Shaping a Minibinder for an SH2 Domain of PTPN11

The target is an SH2 domain of mouse tyrosine-protein phosphatase non-receptor type 11: WFHPNITGVEAENLLLTRGVDGSFLARPSKSNPGDFTLSVRRNGAVTHIKIQNTGDYYDLYGGEKFATLAELVQYYMEHHGQLKEKNGDVIELKYPL

The starting design is a helical minibinder of 63 residues: GPYLDLIAWMAPAFLRRNRRLLKTETAPEIRRFLRENIRDEERFLRENPEAARRAAARRRARQ

Modelled complex:
Amino acid sequence: WFHPNITGVEAENLLLTRGVDGSFLARPSKSNPGDFTLSVRRNGAVTHIKIQNTGDYYDLYGGEKFATLAELVQYYMEHHGQLKEKNGDVIELKYPL
Amino acid sequence: GPYLDLIAWMAPAFLRRNRRLLKTETAPEIRRFLRENIRDEERFLRENPEAARRAAARRRARQ
């Protein structure tokens, strides 16, 4: 589920070749050291969602705040409908890859 | 590194979840995906025994 050494392009390729719709992974941000990115497959496409690390908590630039990355991931896996695209479509974290 | 401990923390929970889902899943593509991930999770825990032990100790301390 956590891939410390892959790029956004590699994450897309992994999700599209080995994943299923609803599958996701987490990876470190190269552009913002200490930050992370969720890469999520939905309807045959991949969406990248930035995870903020403030030093005090993790969040998705809004929403619920968490002490750890693992707690953030577990929350969104267990609470359907809490993660949405700007058009209102639900992004489901269903299957860790 | 710190990422090994993060992966090892989640791996048993995801392994249990994937095994549970496989019991009722009927779609062949999803069953294949679940089997492959179970195998990868088992391999990770087998290949990283110190990280797995640290994660287990941390879980016991929190119970």
């Amino acid at each position: 589920w956590f891939h410390p050494n892959i790029t956004g392009v590699e994450a897309e390729n992994l999700l599209l070749t080995r994943g299923v719709d609803g599958s996701f992974l987490a990876r470190p941000s190269k552009s913002n050291p200490g930050d992370f990115t969720l890469s999520v497959r939905r309807n045959g496409a991949v969406t990248h969602i930035k995870i903020q690390n403030t030093g005090d908590y993790y969040d998705l630039y809004g929403g619920e705040k968490f002490a750890t990355l693992a707690e953030l991931v577990q929350y969104y896996m267990e609470h359907h409908g809490q993660l949405k695209e700007k058009n209102g479509d639900v992004i489901e974290l269903k299957y860790p890859l | 590194g710190p990422y090994l401990d993060l992966i090892a923390w989640m791996a048993p929970a995801f392994l249990r979840r994937n095994r549970r889902l496989l019991k009722t899943e009927t779609a062949p593509e999803i069953r294949r995906f679940l089997r492959e991930n179970i195998r990868d999770e088992e391999r990770f825990l087998r290949e990283n025994p110190e990280a797995a032990r640290r994660a287990a100790a941390r879980r016991r301390a929190r119970q």

The binder's first helix lies against target W1, F2, A70, M77 and P96. Its second covers target G19, V20, Y95 and L97, with salt bridges to target R18. Every structure and binding effect here is inferred by computation, not observed. Each step mutates the incumbent, the best design so far, and mutations always refer to the binder.

Q: Imagine the starting design with F14M/R17E/D40A. How does its affinity compare?

A: Its predicted affinity is far lower, with no reliable pose. In the incumbent, F14 rests on target W1, M77 and P96, R17 hydrogen-bonds to the target's K94 backbone, and D40 pairs with target R18. Any of these could matter.

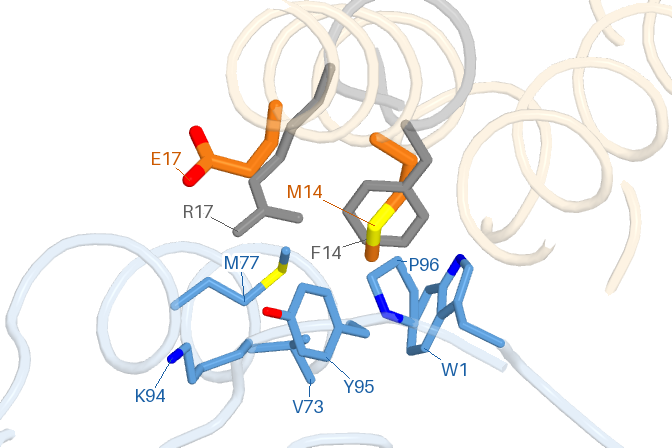
F14M and R17E near target W1, M77, K94 and P96, with old side chains gray, new ones orange and target residues blue. Only one of the repeated predictions is pictured each time, with dashes for its possible hydrogen bonds; the discussion ignores those that don't recur across predictions.

Q: What does F14D/I30A/F33I do to the strength of the complex?

A: It greatly weakens the modelled complex, leaving no settled pose. Binder I30 and F33 ordinarily share target Y95. Both shrink while position 14 brings charge to a nonpolar patch, so both helices may lose their grip.

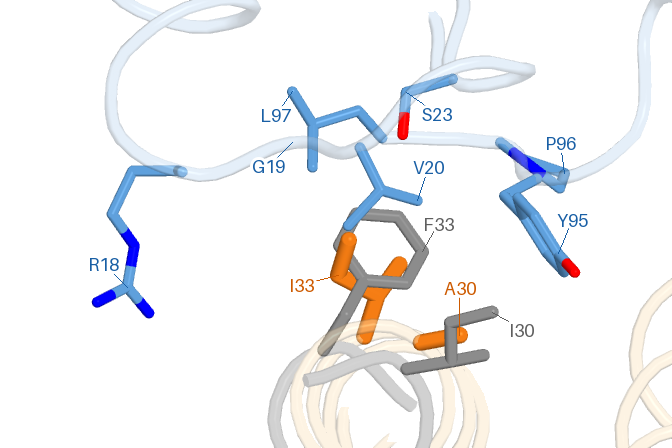
F33I and I30A near target V20, Y95 and L97.

Q: How does Y3L/R17Q/E36D stack up against the incumbent?

A: Far behind in predicted binding, and its placement is uncertain. The original Y3 touches target F2, P4, P28 and F36, while binder E36 pairs with target R18. All three replacements are shorter and may fall short of their partners.

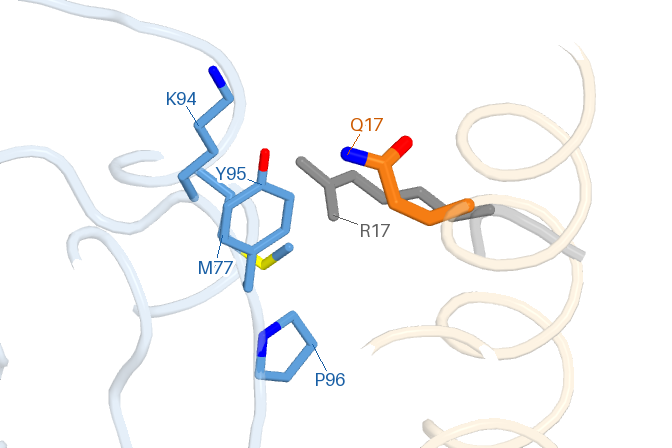
R17Q, laid onto the incumbent's pose, near target M77 and K94.

Q: Suppose we make L6M/F14V/R32Y. Is affinity higher or lower?

A: Much lower, the model says. M6 adds target L69 and A70 to leucine's W1 and F2, but V14 keeps only target P96. Position 32 makes no steady contact either way. Binder W9 gains contacts while the second helix loses some, including E36's salt bridge, suggesting a shifted fit.

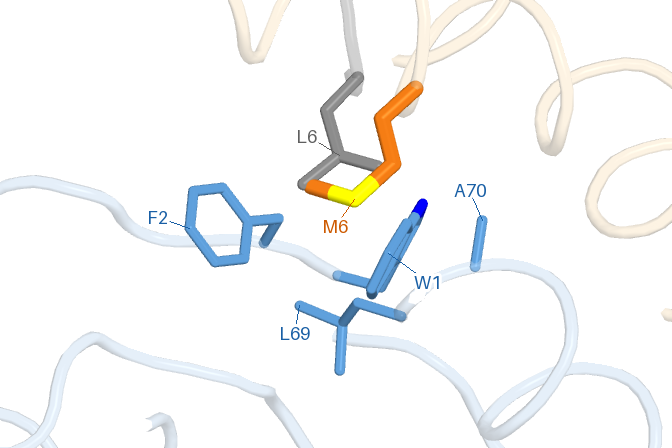
L6M near target W1, F2, L69 and A70.

Q: What does I30M do to the complex?

A: It strengthens the predicted complex and becomes the incumbent. Isoleucine touches only target Y95, whereas methionine also reaches target V20. Its longer, flexible side chain probably suits the gap between these hydrophobic residues.

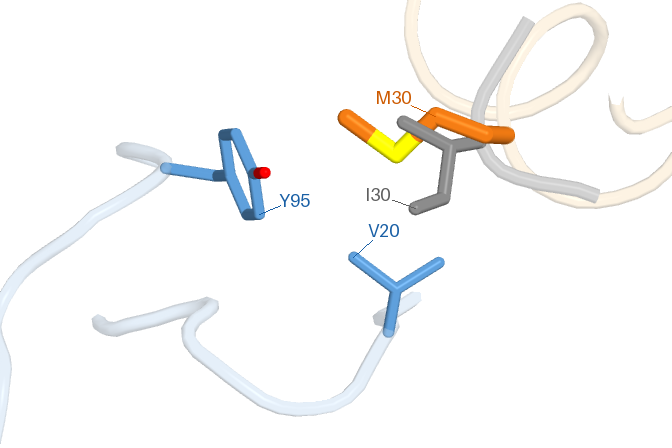
I30M near target V20 and Y95.

Q: Where does F14Y/E29L/F33L stand against the incumbent?

A: Far behind in computed binding, without a dependable pose. The incumbent's E29 leans on target V20, and its F33 spans target G19, V20, S23, Y95 and L97. Leucine may cover less there, or the hydroxyl at 14 may fit poorly.

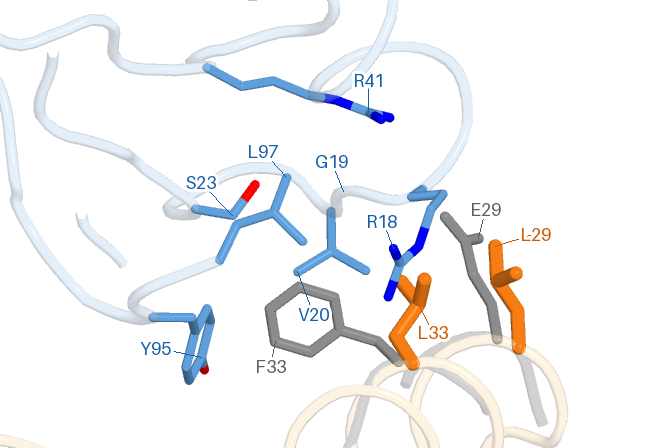
F33L and E29L, laid onto the incumbent's pose, near target V20, R41 and Y95.

Q: Picture the incumbent with F14Q/R17A/F33A. How does affinity compare?

A: It is predicted to be far lower, and no convincing pose emerges. Both phenylalanine rings go, along with the side chain that bonds to target K94, probably leaving much nonpolar surface uncovered.

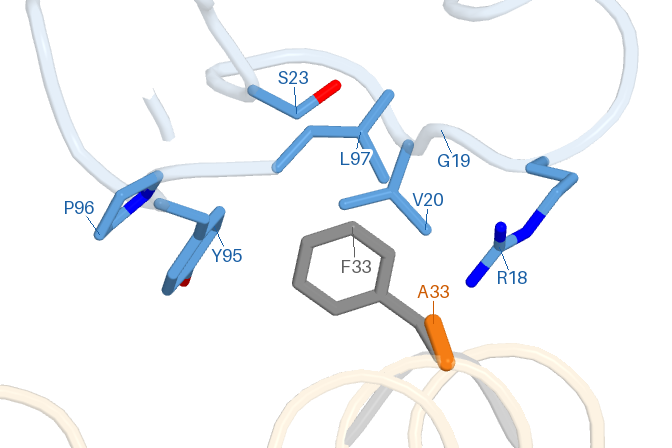
F33A, laid onto the incumbent's pose, near target V20, Y95 and L97.

Q: What does L6Y/E29K/R62Q do to binding strength?

A: Predicted binding weakens sharply, and the pose is unresolved. Tyrosine may crowd leucine's place beside target W1 and F2. K29 puts positive charge near target R41, and Q62 cannot keep arginine's salt bridge to target E71. We cannot separate these effects.

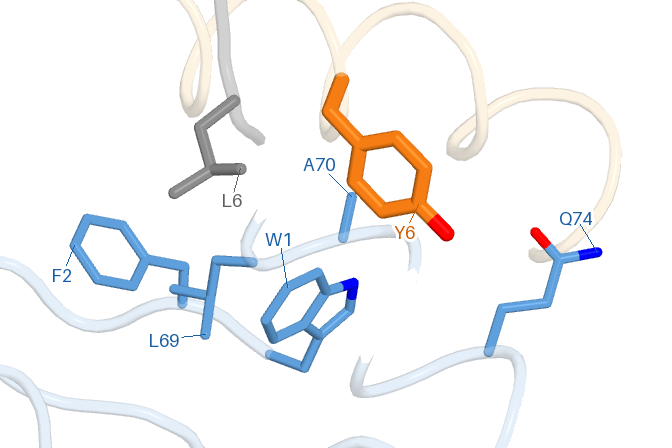
L6Y near target W1, F2, L69 and A70.

Q: How does L6F/F14R/L21I measure up?

A: It trails badly in predicted binding, with no trustworthy pose. Binder L6 and F14 normally share target W1, and L21 rests on target Y95. Extra bulk, a charge and altered branching could each disturb that packing.

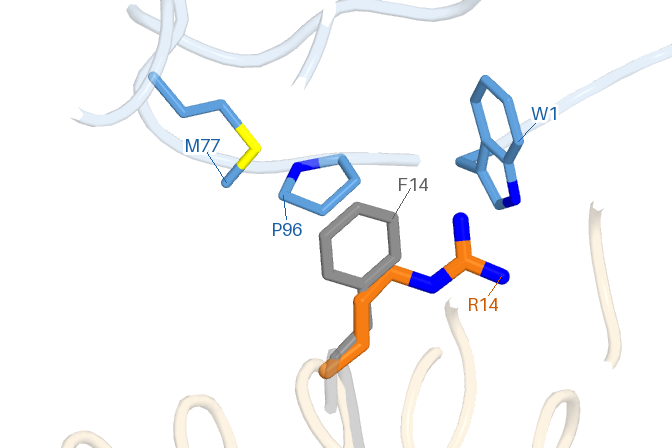
F14R, laid onto the incumbent's pose, near target W1, M77 and P96.

Q: Imagine D5E/F14D/M30A. Where does affinity go?

A: Far down in the prediction, with no clear placement. Binder D5 has no steady contact to lose. Likelier causes are aspartate facing target W1, M77 and P96, and an alanine too short to span target V20 and Y95.

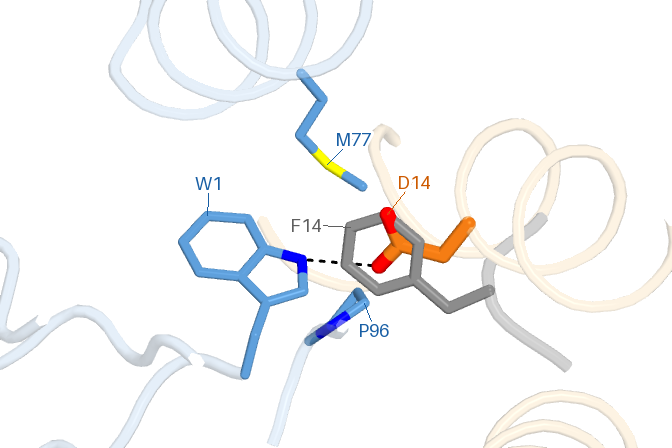
F14D near target W1, M77 and P96.

Q: What does F14I do to the complex?

A: It weakens predicted binding. Isoleucine retains target W1 and P96 but misses M77. Binder L6 gains target L69 and A70, and N37 trades target L97 for a hydrogen bond to the P96 backbone, without making up the loss. Hydrophobicity alone seems insufficient at 14, where the ring's reach and shape probably count.

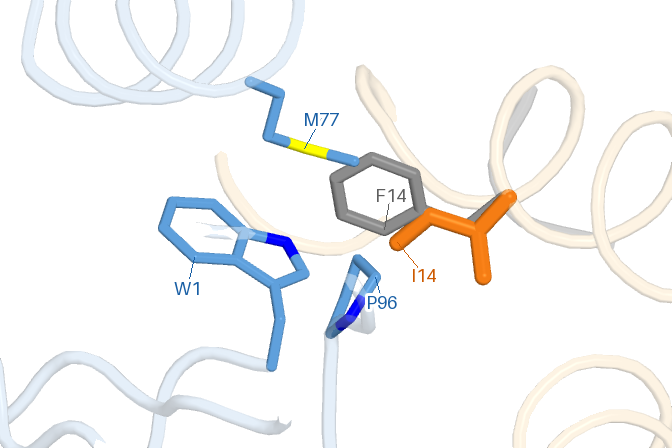
F14I near target W1, M77 and P96.

Q: How does I7Y/F14D/F33I fare against the incumbent?

A: It falls far behind in modelled binding and finds no reliable pose. Tyrosine adds bulk where I7 meets target F2, while each helix loses the ring that may anchor it.

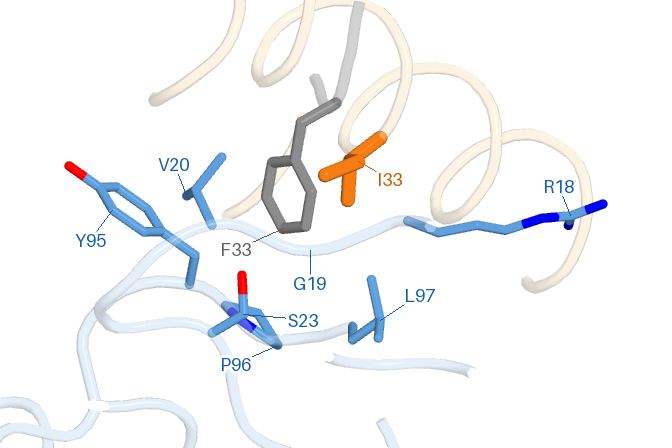
F33I near target V20, Y95 and L97.

Q: Suppose the only difference is F33I. How does affinity compare?

A: Predicted affinity is far lower, and the pose becomes uncertain. This mutation is thus damaging by itself. A compact, branched side chain probably cannot replace a flat ring stretching from target G19 to Y95 and L97.

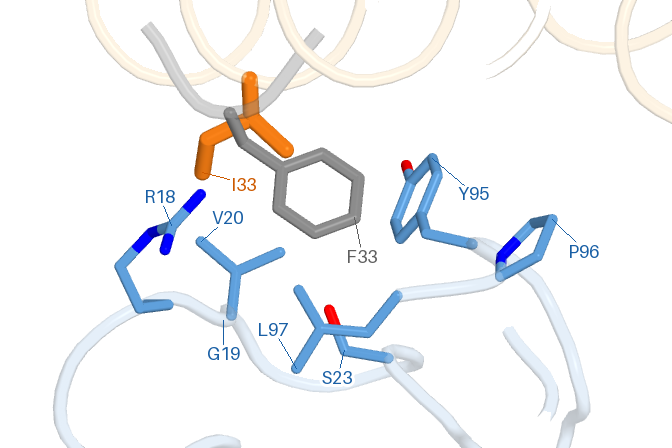
F33I near target G19, S23, Y95 and L97.

Q: What does L21K/E29N/E36Y do to the complex?

A: It greatly weakens computed binding, with no settled pose. Lysine brings charge to leucine's place on target Y95, asparagine shortens the side chain by target V20, and tyrosine cannot form a salt bridge to target R18. No single cause is isolated.

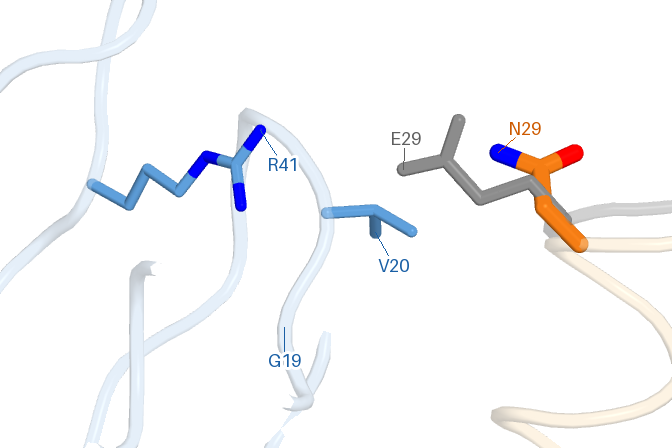
E29N near target G19, V20 and R41.

Q: How does I7Y/F33I/E36S stack up?

A: Far behind in the prediction, with its placement unresolved. F33I could account for that alone, so we learn little about tyrosine beside target F2 or removing the acid that pairs with target R18.

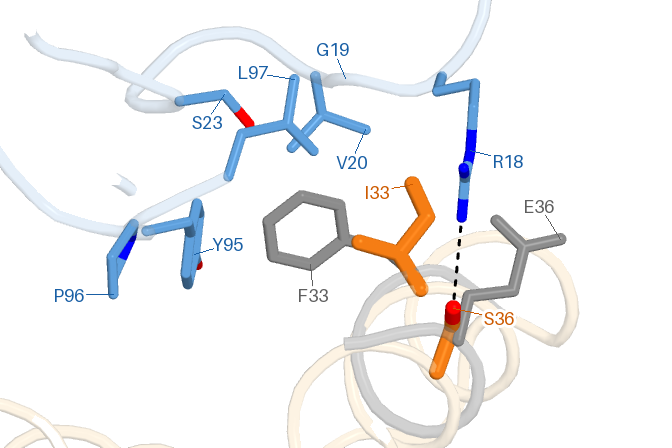
F33I and E36S near target R18, V20 and Y95.

Q: Imagine the incumbent with Y3M/L6Q/I7V. How does affinity compare?

A: Predicted affinity is higher, and this becomes the incumbent, with M30 carried along. M3 keeps target F2 and F36, exchanging P4 and P28 for L69. Q6 leaves target W1 and F2 for T68 and A70, and hydrogen-bonds to the backbone of L69 and A70. V7 holds target F2 and adds W1, while binder E29 gains a salt bridge to target R41. Glutamine's amide plausibly satisfies exposed backbone groups, but the credit belongs to the set.

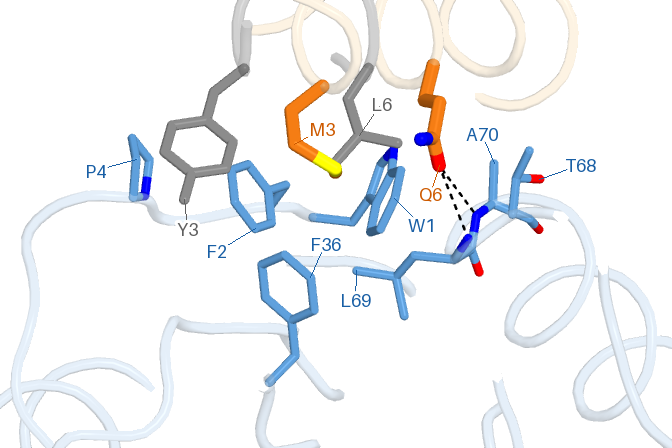
Y3M and L6Q near target F2, F36, T68, L69 and A70.

Q: What does V7F/R17K/M30F do to binding strength?

A: It greatly weakens predicted binding. Yet position 7 still touches target W1 and F2, 17 still bonds to target K94, and 30 still meets target V20 and Y95, so these contacts do not explain the result. Binder N37 gains a backbone hydrogen bond, but E29 loses target V20 and R41, perhaps because the larger rings shift the helices.

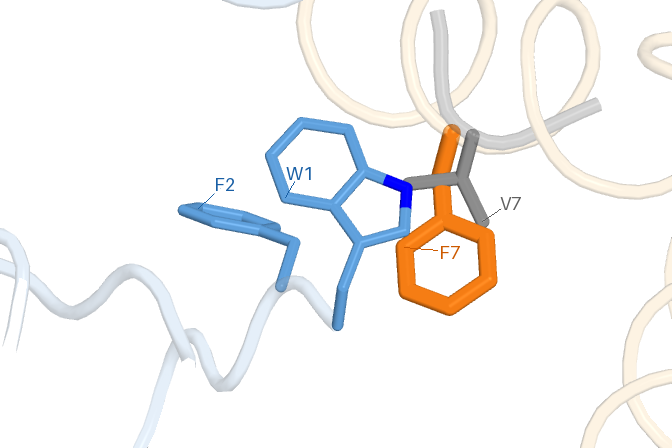
V7F near target W1 and F2.

Q: How does F33I stand against the present incumbent?

A: Far behind in predicted binding. Isoleucine touches target R18, G19 and V20 but gives up S23, Y95 and L97. Binder E29 loses its salt bridge and N37 leaves target L97, while small gains at R17 and N37 do not compensate. The ring appears to tie the two sides of this patch together.

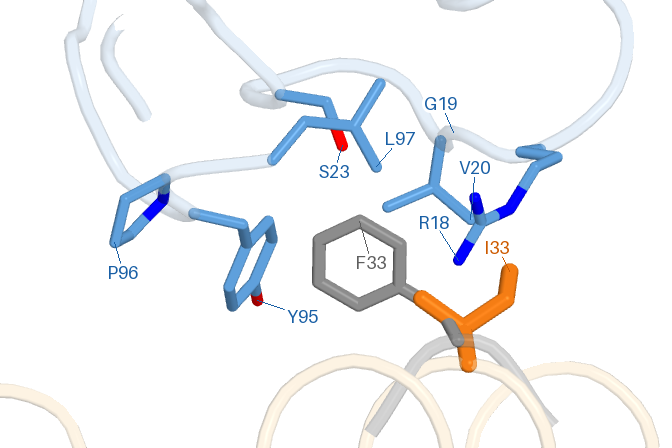
F33I near target R18, V20, Y95 and L97.

The best design overall carries Y3M/L6Q/I7V/I30M and has a confidently modelled interface: GPMLDQVAWMAPAFLRRNRRLLKTETAPEMRRFLRENIRDEERFLRENPEAARRAAARRRARQ

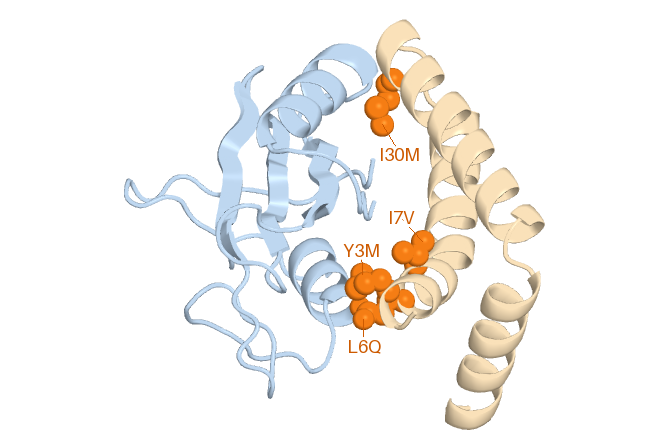
The whole final complex, with the target pale blue, the binder pale orange and side chains that differ from the start as orange spheres.

So what does this target want? The predictions favor phenylalanine at binder position 14, over target W1, M77 and P96, and at 33, between target V20, Y95 and L97. Isoleucine alone costs predicted affinity at either, especially 33. At 30 they favor methionine over isoleucine, reaching both target V20 and Y95.

They also favor, as a group, methionine at 3, a backbone-bonding glutamine at 6 and a small hydrophobic valine at 7. Binder M10 and L21 supply further nonpolar packing, R17 bonds to the target's K94 backbone, E29 pairs with target R41, and E36 and D40 pair with target R18, though none is tested alone.

Above all, the predictions argue against giving up either phenylalanine. More tentatively, since these mutations come only in groups, they discourage charge at 14 or 21, aromatic bulk at 6, 7 or 30, and removing the acids that face the target's arginines.